The target is a putative lipoprotein from Enterobacterales: MKRTPVMLLLAAALSGCAGAPEYTKVVAAPAPPGYAGIWTSTTPQKALISPEAVASLIISRSGTTLDCRSWQRTIIRPGKLTARDARLYNINEKNELSALRLDRDVLHYGNLTLQRSASPTAQCQPFISGQGDNWVFSAAAPTAKVPGSGAHKKTGVVR

The starting antibody Fv, with its heavy chain (HC) and light chain (LC) each numbered sequentially, is: VH: QVQLVQSGAEVKKPGASVKVSCKASGYTSTSNYINWMRQAPGQGLEWMGWILQIFDSITYADKFQGRVTFTLDTSISTAYMELSRLRSDDTAVYYCARANPPDYTSGLDKWGQGTLVTVSS VL: DVVMTQSPLSLPVTLGQPASISCRSSQSLLDSLGINVLHWYLQKPGQSPQLLIYLVSNRDWGVPDRFSGSGSGTDFTLKISRVEAEDVGVYYCMQELNGSFTFGQGTKLEIK

Here is the predicted structure of the unmutated complex.
Amino acid sequence: MKRTPVMLLLAAALSGCAGAPEYTKVVAAPAPPGYAGIWTSTTPQKALISPEAVASLIISRSGTTLDCRSWQRTIIRPGKLTARDARLYNINEKNELSALRLDRDVLHYGNLTLQRSASPTAQCQPFISGQGDNWVFSAAAPTAKVPGSGAHKKTGVVR
Amino acid sequence: QVQLVQSGAEVKKPGASVKVSCKASGYTSTSNYINWMRQAPGQGLEWMGWILQIFDSITYADKFQGRVTFTLDTSISTAYMELSRLRSDDTAVYYCARANPPDYTSGLDKWGQGTLVTVSS
Amino acid sequence: DVVMTQSPLSLPVTLGQPASISCRSSQSLLDSLGINVLHWYLQKPGQSPQLLIYLVSNRDWGVPDRFSGSGSGTDFTLKISRVEAEDVGVYYCMQELNGSFTFGQGTKLEIK
Repeated sequence: MKRTPVMLLLAAALSGCAGAPEYTKVVAAPAPPGYAGIWTSTTPQKALISPEAVASLIISRSGTTLDCRSWQRTIIRPGKLTARDARLYNINEKNELSALRLDRDVLHYGNLTLQRSASPTAQCQPFISGQGDNWVFSAAAPTAKVPGSGAHKKTGVVR
Repeated sequence: QVQLVQSGAEVKKPGASVKVSCKASGYTSTSNYINWMRQAPGQGLEWMGWILQIFDSITYADKFQGRVTFTLDTSISTAYMELSRLRSDDTAVYYCARANPPDYTSGLDKWGQGTLVTVSS
Repeated sequence: DVVMTQSPLSLPVTLGQPASISCRSSQSLLDSLGINVLHWYLQKPGQSPQLLIYLVSNRDWGVPDRFSGSGSGTDFTLKISRVEAEDVGVYYCMQELNGSFTFGQGTKLEIK
């Protein structure tokens, strides 16, 4: 008789963390020491669409993030810090994981190399509000009454 | 009511290594964020670095880079600091300390009792 | 590295009198999120250090309200409104701005 119990195959089911994480289910992990802040590219990056493109990652102390990339347009992606296999990642709202590693004052973010910055870029500023530990990332720009743009209601600024 | 309990005093010769343990005791040890400091006799505190388990992340102070190694055994909630190529000026009390989530930048609120390491010929 | 400089290094005080300890950093401790990342510790004789004040002005659990902290940027102060015998020890400020930590030299508070 050639019946192997199906249960022998289930042993492989088993590392719980083998599946792809879902952004909506992740609880943001607190930022490790030195990670919170504003991180911006200061040199051309091969991983960006153009040598003139600028990428930023803003990390709150609670581990919420904003990926903000600007060239001809500005594209934002909200994210969360998370652990996977004892490594630090940013997971964005599209469920894309990017590894994070801090080396002194250089943040390696996926294939990007970012430097600490005192303030957001002008292009990213409208999507960020708050101060101290109360940073809030918004898909809609804070408005002092943006004329004529009311029809575009905030869902993910696509550029 | 978490306590950090360190290993006992050690006497070493120059050129040797020392490994100090720091065991978390109490009902939880989920925040394995451990800082290491030392204090030479009659001197101030000196930071040596930290280890953070959840992200497998380690930072060594520049002065100790290349001589110090931090490790963690999560099965027994114990952190280790190993300092190699000991010199007489490494004679100090070594401390472990930590902070708990949700914010690692709210100061080191739990300290071990200290471990005296004496380096003499 | 950020250098932390305390003054005075020795502080003899009469019981019941106020005390003030200064801590100065070589660069601003205000991070890009608007937080000054500066803490104070007390090491009583023969004991491990204990957290006293975190993030400039927040007292740790169990710290008497006669202790207060203030300051911003590069200049920070710890005050004790009325010194008690149990306040004897060495006071340290510590910065952790960029995930690298530096202590001040310490201020030894004594009863004269």

All structures and effects on binding described here come from computation rather than measurement.

In round 1, HC P102H is predicted to destabilize the complex greatly. HC P102, in CDR-H3, only grazes target P30, and the histidine variant has no reliable pose. So light a contact suggests that proline matters more for shaping the loop than for touching the target. The starting design remains the parent sequence.

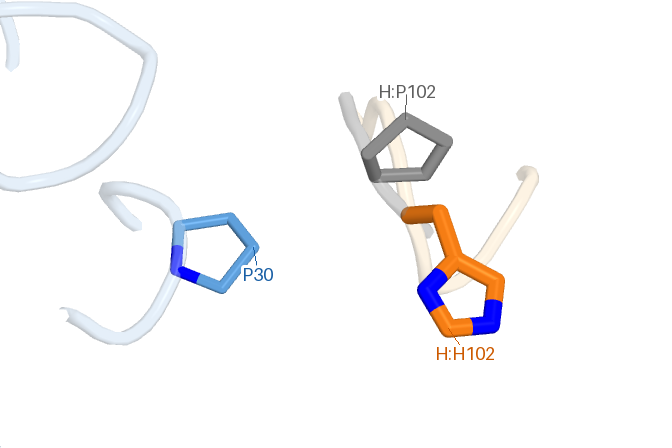
HC P102H is overlaid on the parent pose near target P30, with the old side chain gray, the new one orange and target residues blue. The close-ups each come from a single predicted structure, whose polar contacts are dashed; only those that persist from model to model count as bonds in the text.

Round 2 sets LC G99H against the parent sequence, and the parent holds a large advantage in predicted binding. LC G99, in CDR-L3, brushes target P33 and G34, whereas the variant cannot be placed with confidence. The site may lack room for a side chain, and glycine stays.

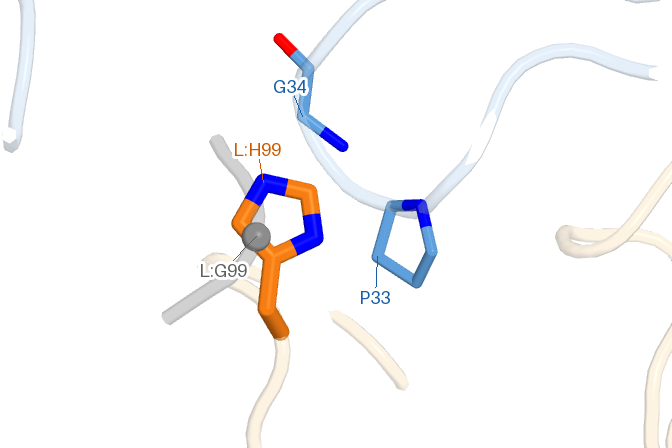
LC G99H is shown with target P33 and G34.

In round 3, HC Y104L is predicted to hurt binding. The CDR-H3 tyrosine lies against target P30, A31, P32 and P33, while the contacts of leucine remain uncertain. Aromatic rings stack well on prolines, an interaction that leucine probably cannot replace. The edit is dropped.

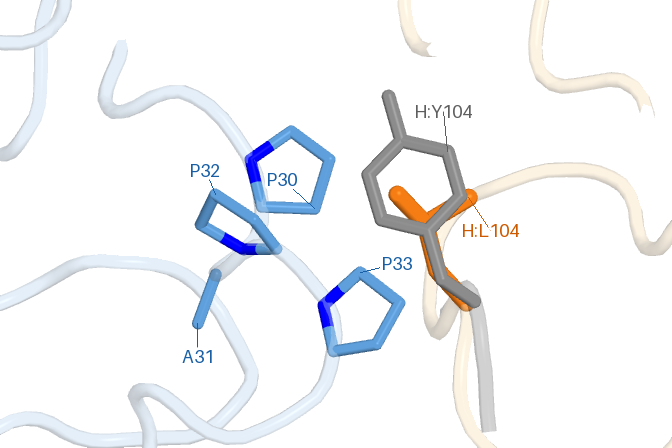
HC Y104L is shown with target P30, A31, P32 and P33.

The computed outcome of HC F55W in round 4 is a much less stable complex. In CDR-H2, HC F55 rests on a nonpolar patch formed by target A29, P32, A83 and L88. Tryptophan yields no dependable pose, perhaps because its larger ring system does not fit that patch. Phenylalanine is retained.

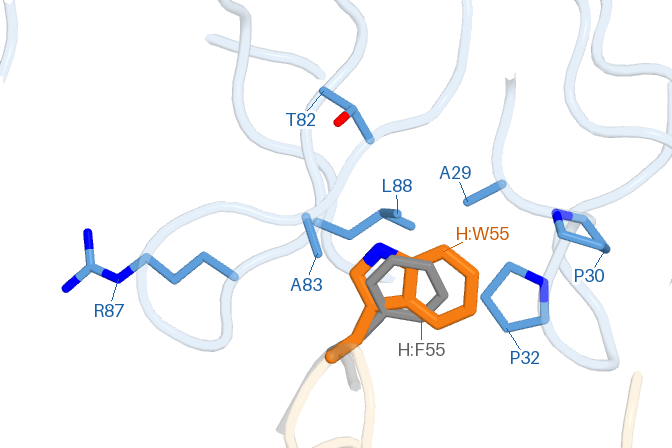
HC F55W is shown among target residues including A29, P32, A83 and L88.

Round 5 compares LC L33G with the parent sequence, and predicted binding strongly favors the parent. In CDR-L1, HC-independent of the preceding site, LC L33 packs against target A36, G37 and W135, and its backbone hydrogen-bonds to that of target G132. The variant's placement is unresolved. Glycine removes the nonpolar side chain and may also loosen the backbone that makes this bond, so leucine stays.

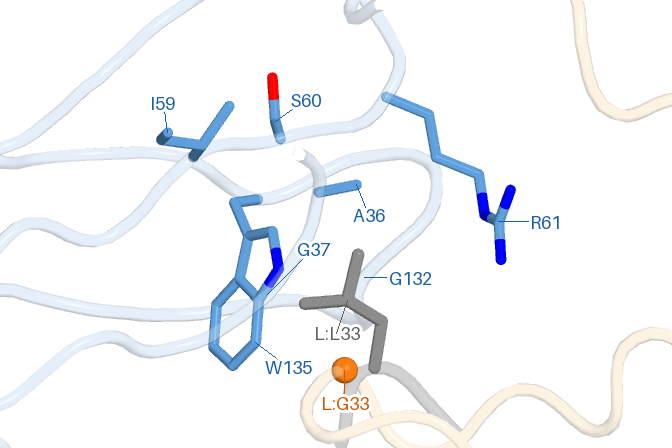
LC L33G is shown among target residues including A36, G37, G132 and W135.

In round 6, HC Y104I is expected to hurt binding severely. No trustworthy pose emerges to show what replaces the tyrosine's packing along target P30 to P33. As with leucine, hydrophobicity without a flat ring appears insufficient, and the edit is discarded.

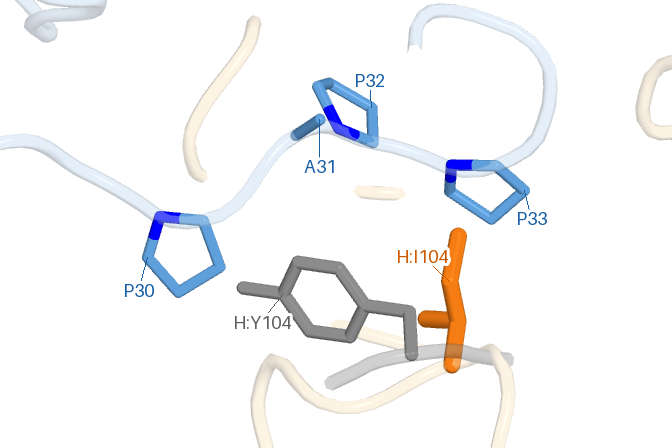
HC Y104I is overlaid on the parent pose beside target P30 to P33.

In round 7, HC L52F sharply destabilizes the modelled complex. HC L52, in CDR-H2, sits against target P32, but the phenylalanine variant has no well-defined binding position. A rigid ring may be too bulky here, even with a proline to stack on. The parent sequence is unchanged.

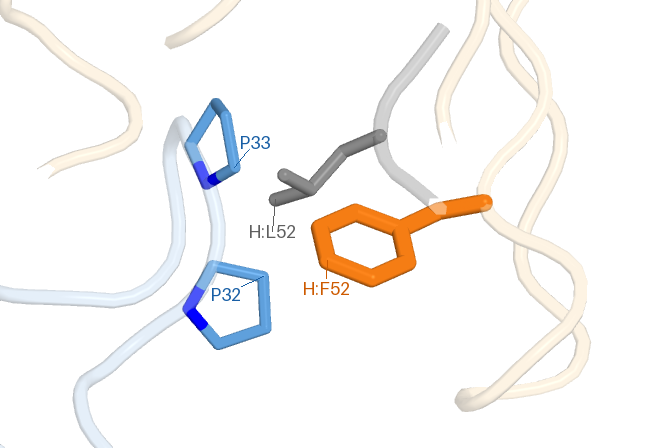
HC L52F is shown with target P32 and P33.

Round 8 sets HC D56S against the parent sequence, with the advantage in predicted binding going to the variant. The CDR-H2 aspartate simply packs against target A86. Serine keeps that contact and adds hydrogen bonds to the backbone of target A86 through both its own backbone and its side chain. Its small hydroxyl can donate a hydrogen bond, which a charged aspartate cannot, and this plausibly lets the loops pair more closely. HC D56S joins the parent sequence.

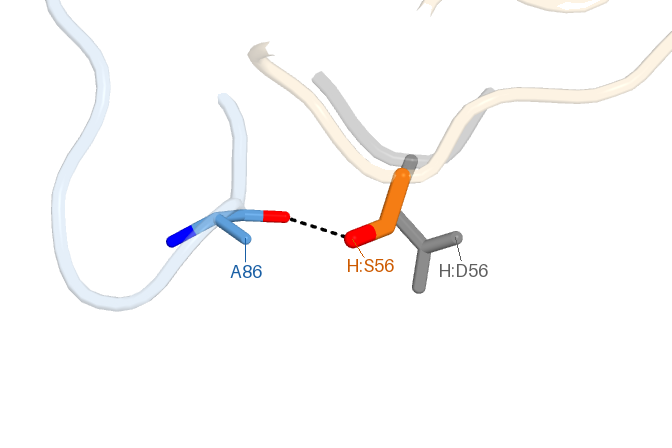
HC D56S is shown with target A86.

In round 9, HC Y104M hurts predicted binding by a wide margin. Tyrosine contacts target P30 and P33 in the current parent, and methionine gives no credible pose. A flexible chain thus seems unable to stand in for the ring, just as the branched ones were. Tyrosine is kept.

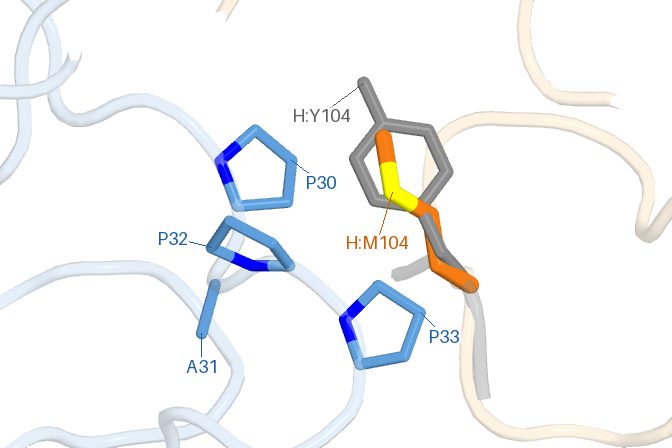
HC Y104M is shown with target P30 to P33.

The predicted outcome of HC L52K in round 10 is strong destabilization of the complex. Leucine offers target P32 a compact nonpolar surface, whereas lysine is longer and carries a charge that is costly to bury. Either property could be responsible, since the variant's contacts are undetermined. The edit is not retained.

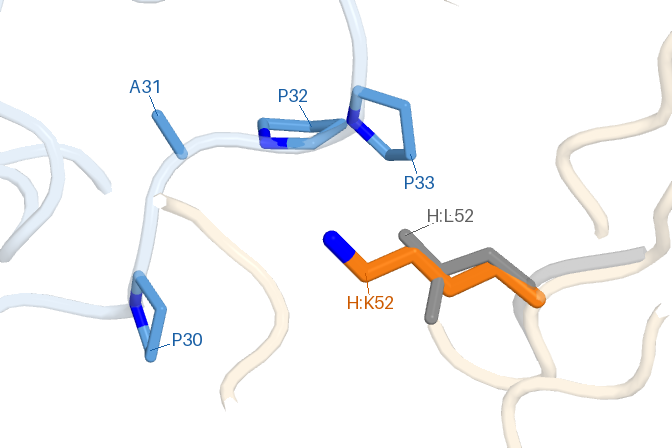
HC L52K is overlaid on the parent pose beside target P30 to P33.

Round 11 compares HC P102Y with the parent sequence, and the parent is far ahead in computed binding. Proline's faint contact with target P30 gives way to an uncertain pose. Tyrosine and histidine both add bulk and release proline's backbone constraint, and either change could disturb CDR-H3. Proline stays.

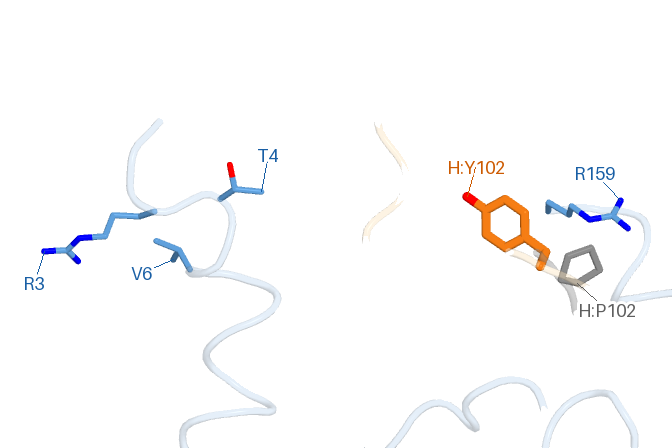
HC P102Y is shown with target R3, T4, V6 and R159.

In round 12, HC L52Y is predicted to hurt binding greatly. Leucine's contact with target P32 has no clear replacement, as the variant cannot be positioned reliably. Together with phenylalanine and lysine, tyrosine points to a space that suits leucine but not longer or bulkier side chains. The edit is dropped.

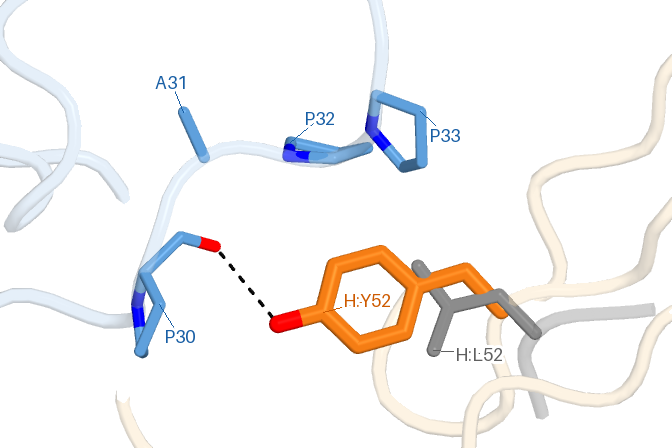
HC L52Y is shown with target P30 to P33.

In round 13, HC D109W leaves the modelled complex far less stable. HC D109, in CDR-H3, has no persistent target contact and the variant has no settled pose, so contacts do not explain the result. An indirect effect on the base of the loop is possible. Aspartate is retained.

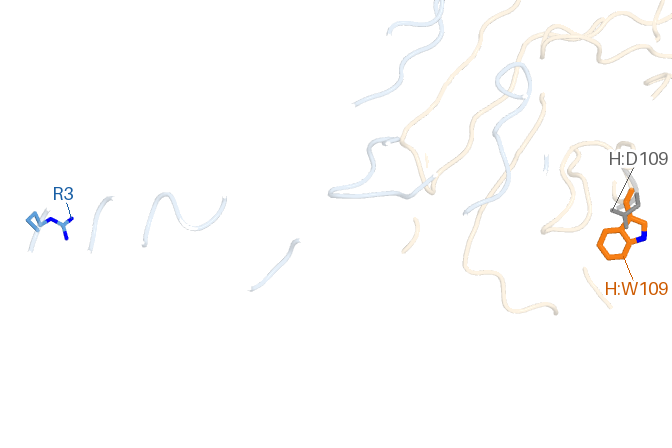
HC D109W is shown with target R3.

Round 14 sets LC S100R against the parent sequence, and predicted binding favors the variant. The CDR-L3 serine makes no consistent target contact, while arginine comes close to the like-charged target R104. The pose shifts, and LC S32 loses both its packing against target I38 and its hydrogen bond to that residue's backbone. These changes would ordinarily be unfavorable and do not account for the gain. LC S100R is carried forward alongside HC D56S.

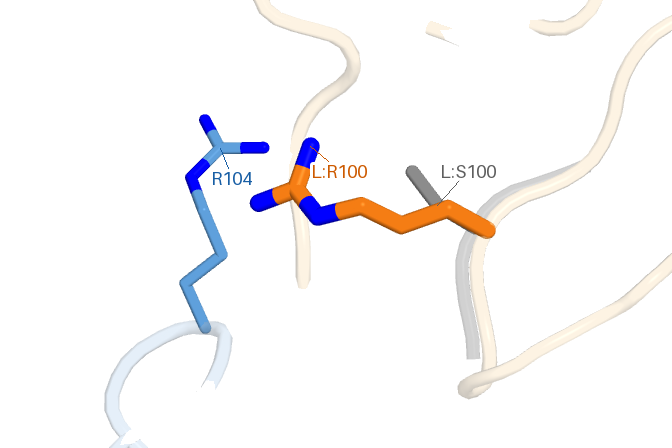
LC S100R is shown with target R104.

In round 15, LC G99M is expected to hurt binding severely. Glycine lies just within reach of target P33 and G34, and methionine, like histidine, leaves the pose in doubt. Similar results from such different side chains suggest either tight space or a backbone conformation that favors glycine. The parent sequence stands.

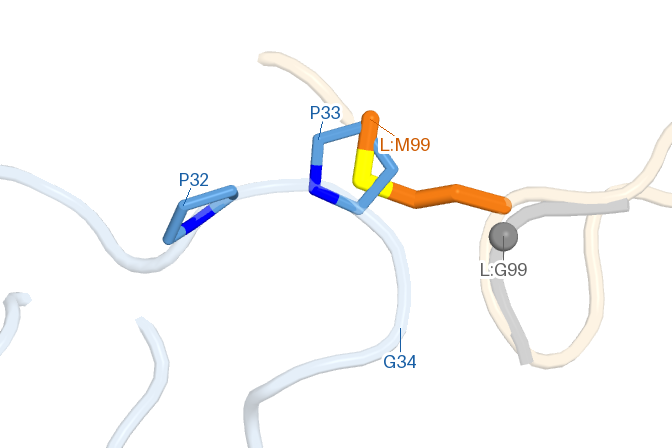
LC G99M is overlaid on the parent pose beside target P32, P33 and G34.

In round 16, LC V37Y is predicted to stabilize the complex. The CDR-L1 valine has no lasting contact with the target, but the longer tyrosine packs against target R61, which LC L33 ceases to touch. Elsewhere, HC S106 gains a hydrogen bond to target R61, HC T105 gains packing against target P33, and LC S32 recovers its hydrogen bond to the backbone of target I38. An aromatic face suits arginine's flat, charged group, so the gain may reflect both this contact and the adjustments around it. LC V37Y enters the parent sequence.

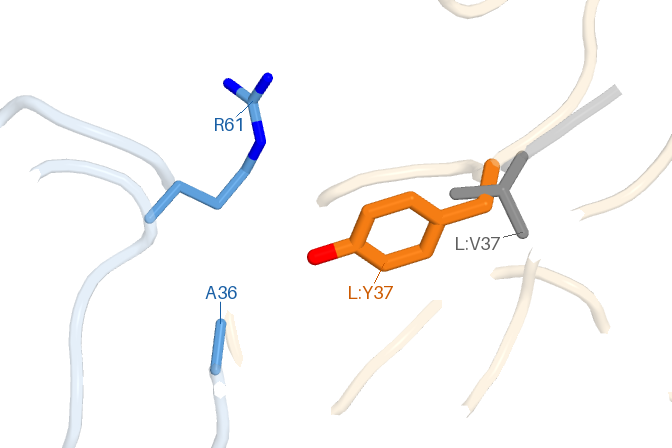
LC V37Y is shown with target A36 and R61.

Round 17 compares LC S32R with the parent sequence, and the parent has a large predicted advantage. The CDR-L1 serine packs against target I38 and A118 and hydrogen-bonds to the backbone of I38. Arginine keeps this packing and also reaches target S117, bonding to that backbone instead. Meanwhile, LC L33 loses contact with target A36, and LC Y37 with target R61. The long side chain probably makes its new contacts at the expense of the rest of the loop, and the edit is discarded.

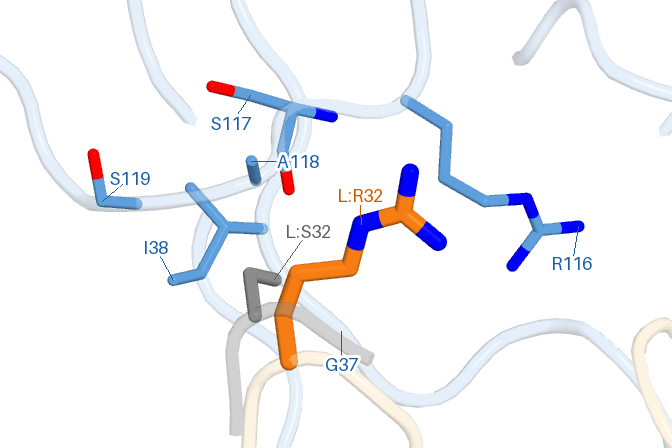
LC S32R is shown among target residues including I38, S117 and A118.

The best design overall combines HC D56S, LC S100R and LC V37Y, and is predicted to bind far better than the start: VH: QVQLVQSGAEVKKPGASVKVSCKASGYTSTSNYINWMRQAPGQGLEWMGWILQIFSSITYADKFQGRVTFTLDTSISTAYMELSRLRSDDTAVYYCARANPPDYTSGLDKWGQGTLVTVSS VL: DVVMTQSPLSLPVTLGQPASISCRSSQSLLDSLGINYLHWYLQKPGQSPQLLIYLVSNRDWGVPDRFSGSGSGTDFTLKISRVEAEDVGVYYCMQELNGRFTFGQGTKLEIK

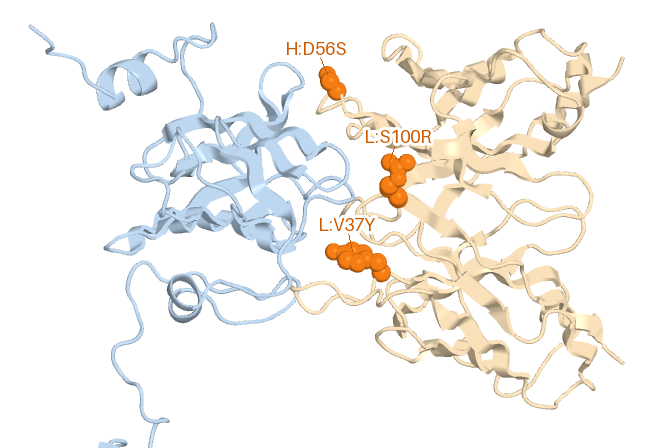
The whole final complex is shown with the target pale blue, the binder pale orange and the side chains that differ from the start as orange spheres.

The predictions favor a binder that covers the target's proline-rich P30 to P33 segment with closely fitted aromatic and nonpolar side chains. HC Y33, W50 and Y104 meet target P33, while HC L52 and F55 meet target P32, with HC F55 extending to target A83 and L88. Among the residues tried, the preference is for tyrosine at HC 104, leucine at HC 52 and phenylalanine at HC 55. LC L33 provides further nonpolar packing near target W135.

Small hydroxyl side chains are favored where the binder meets target backbone, as with HC S56 at target A86 and LC S32 at target I38. Target R61 is surrounded by the ring of LC Y37, hydrogen bonds from HC T105 and S106, and a salt bridge from HC D103. HC D62 pairs with target R104, and LC N98 bonds to target R116. Arginine is favored at LC 100, although its contacts do not say why.

The predictions argue against aliphatic replacements for HC Y104, larger side chains at HC 52, HC 55 or LC 32, and removal of the LC L33 side chain. They also disfavor bulky replacements for HC P102, HC D109 and LC G99, even though these residues have little or no contact with the target.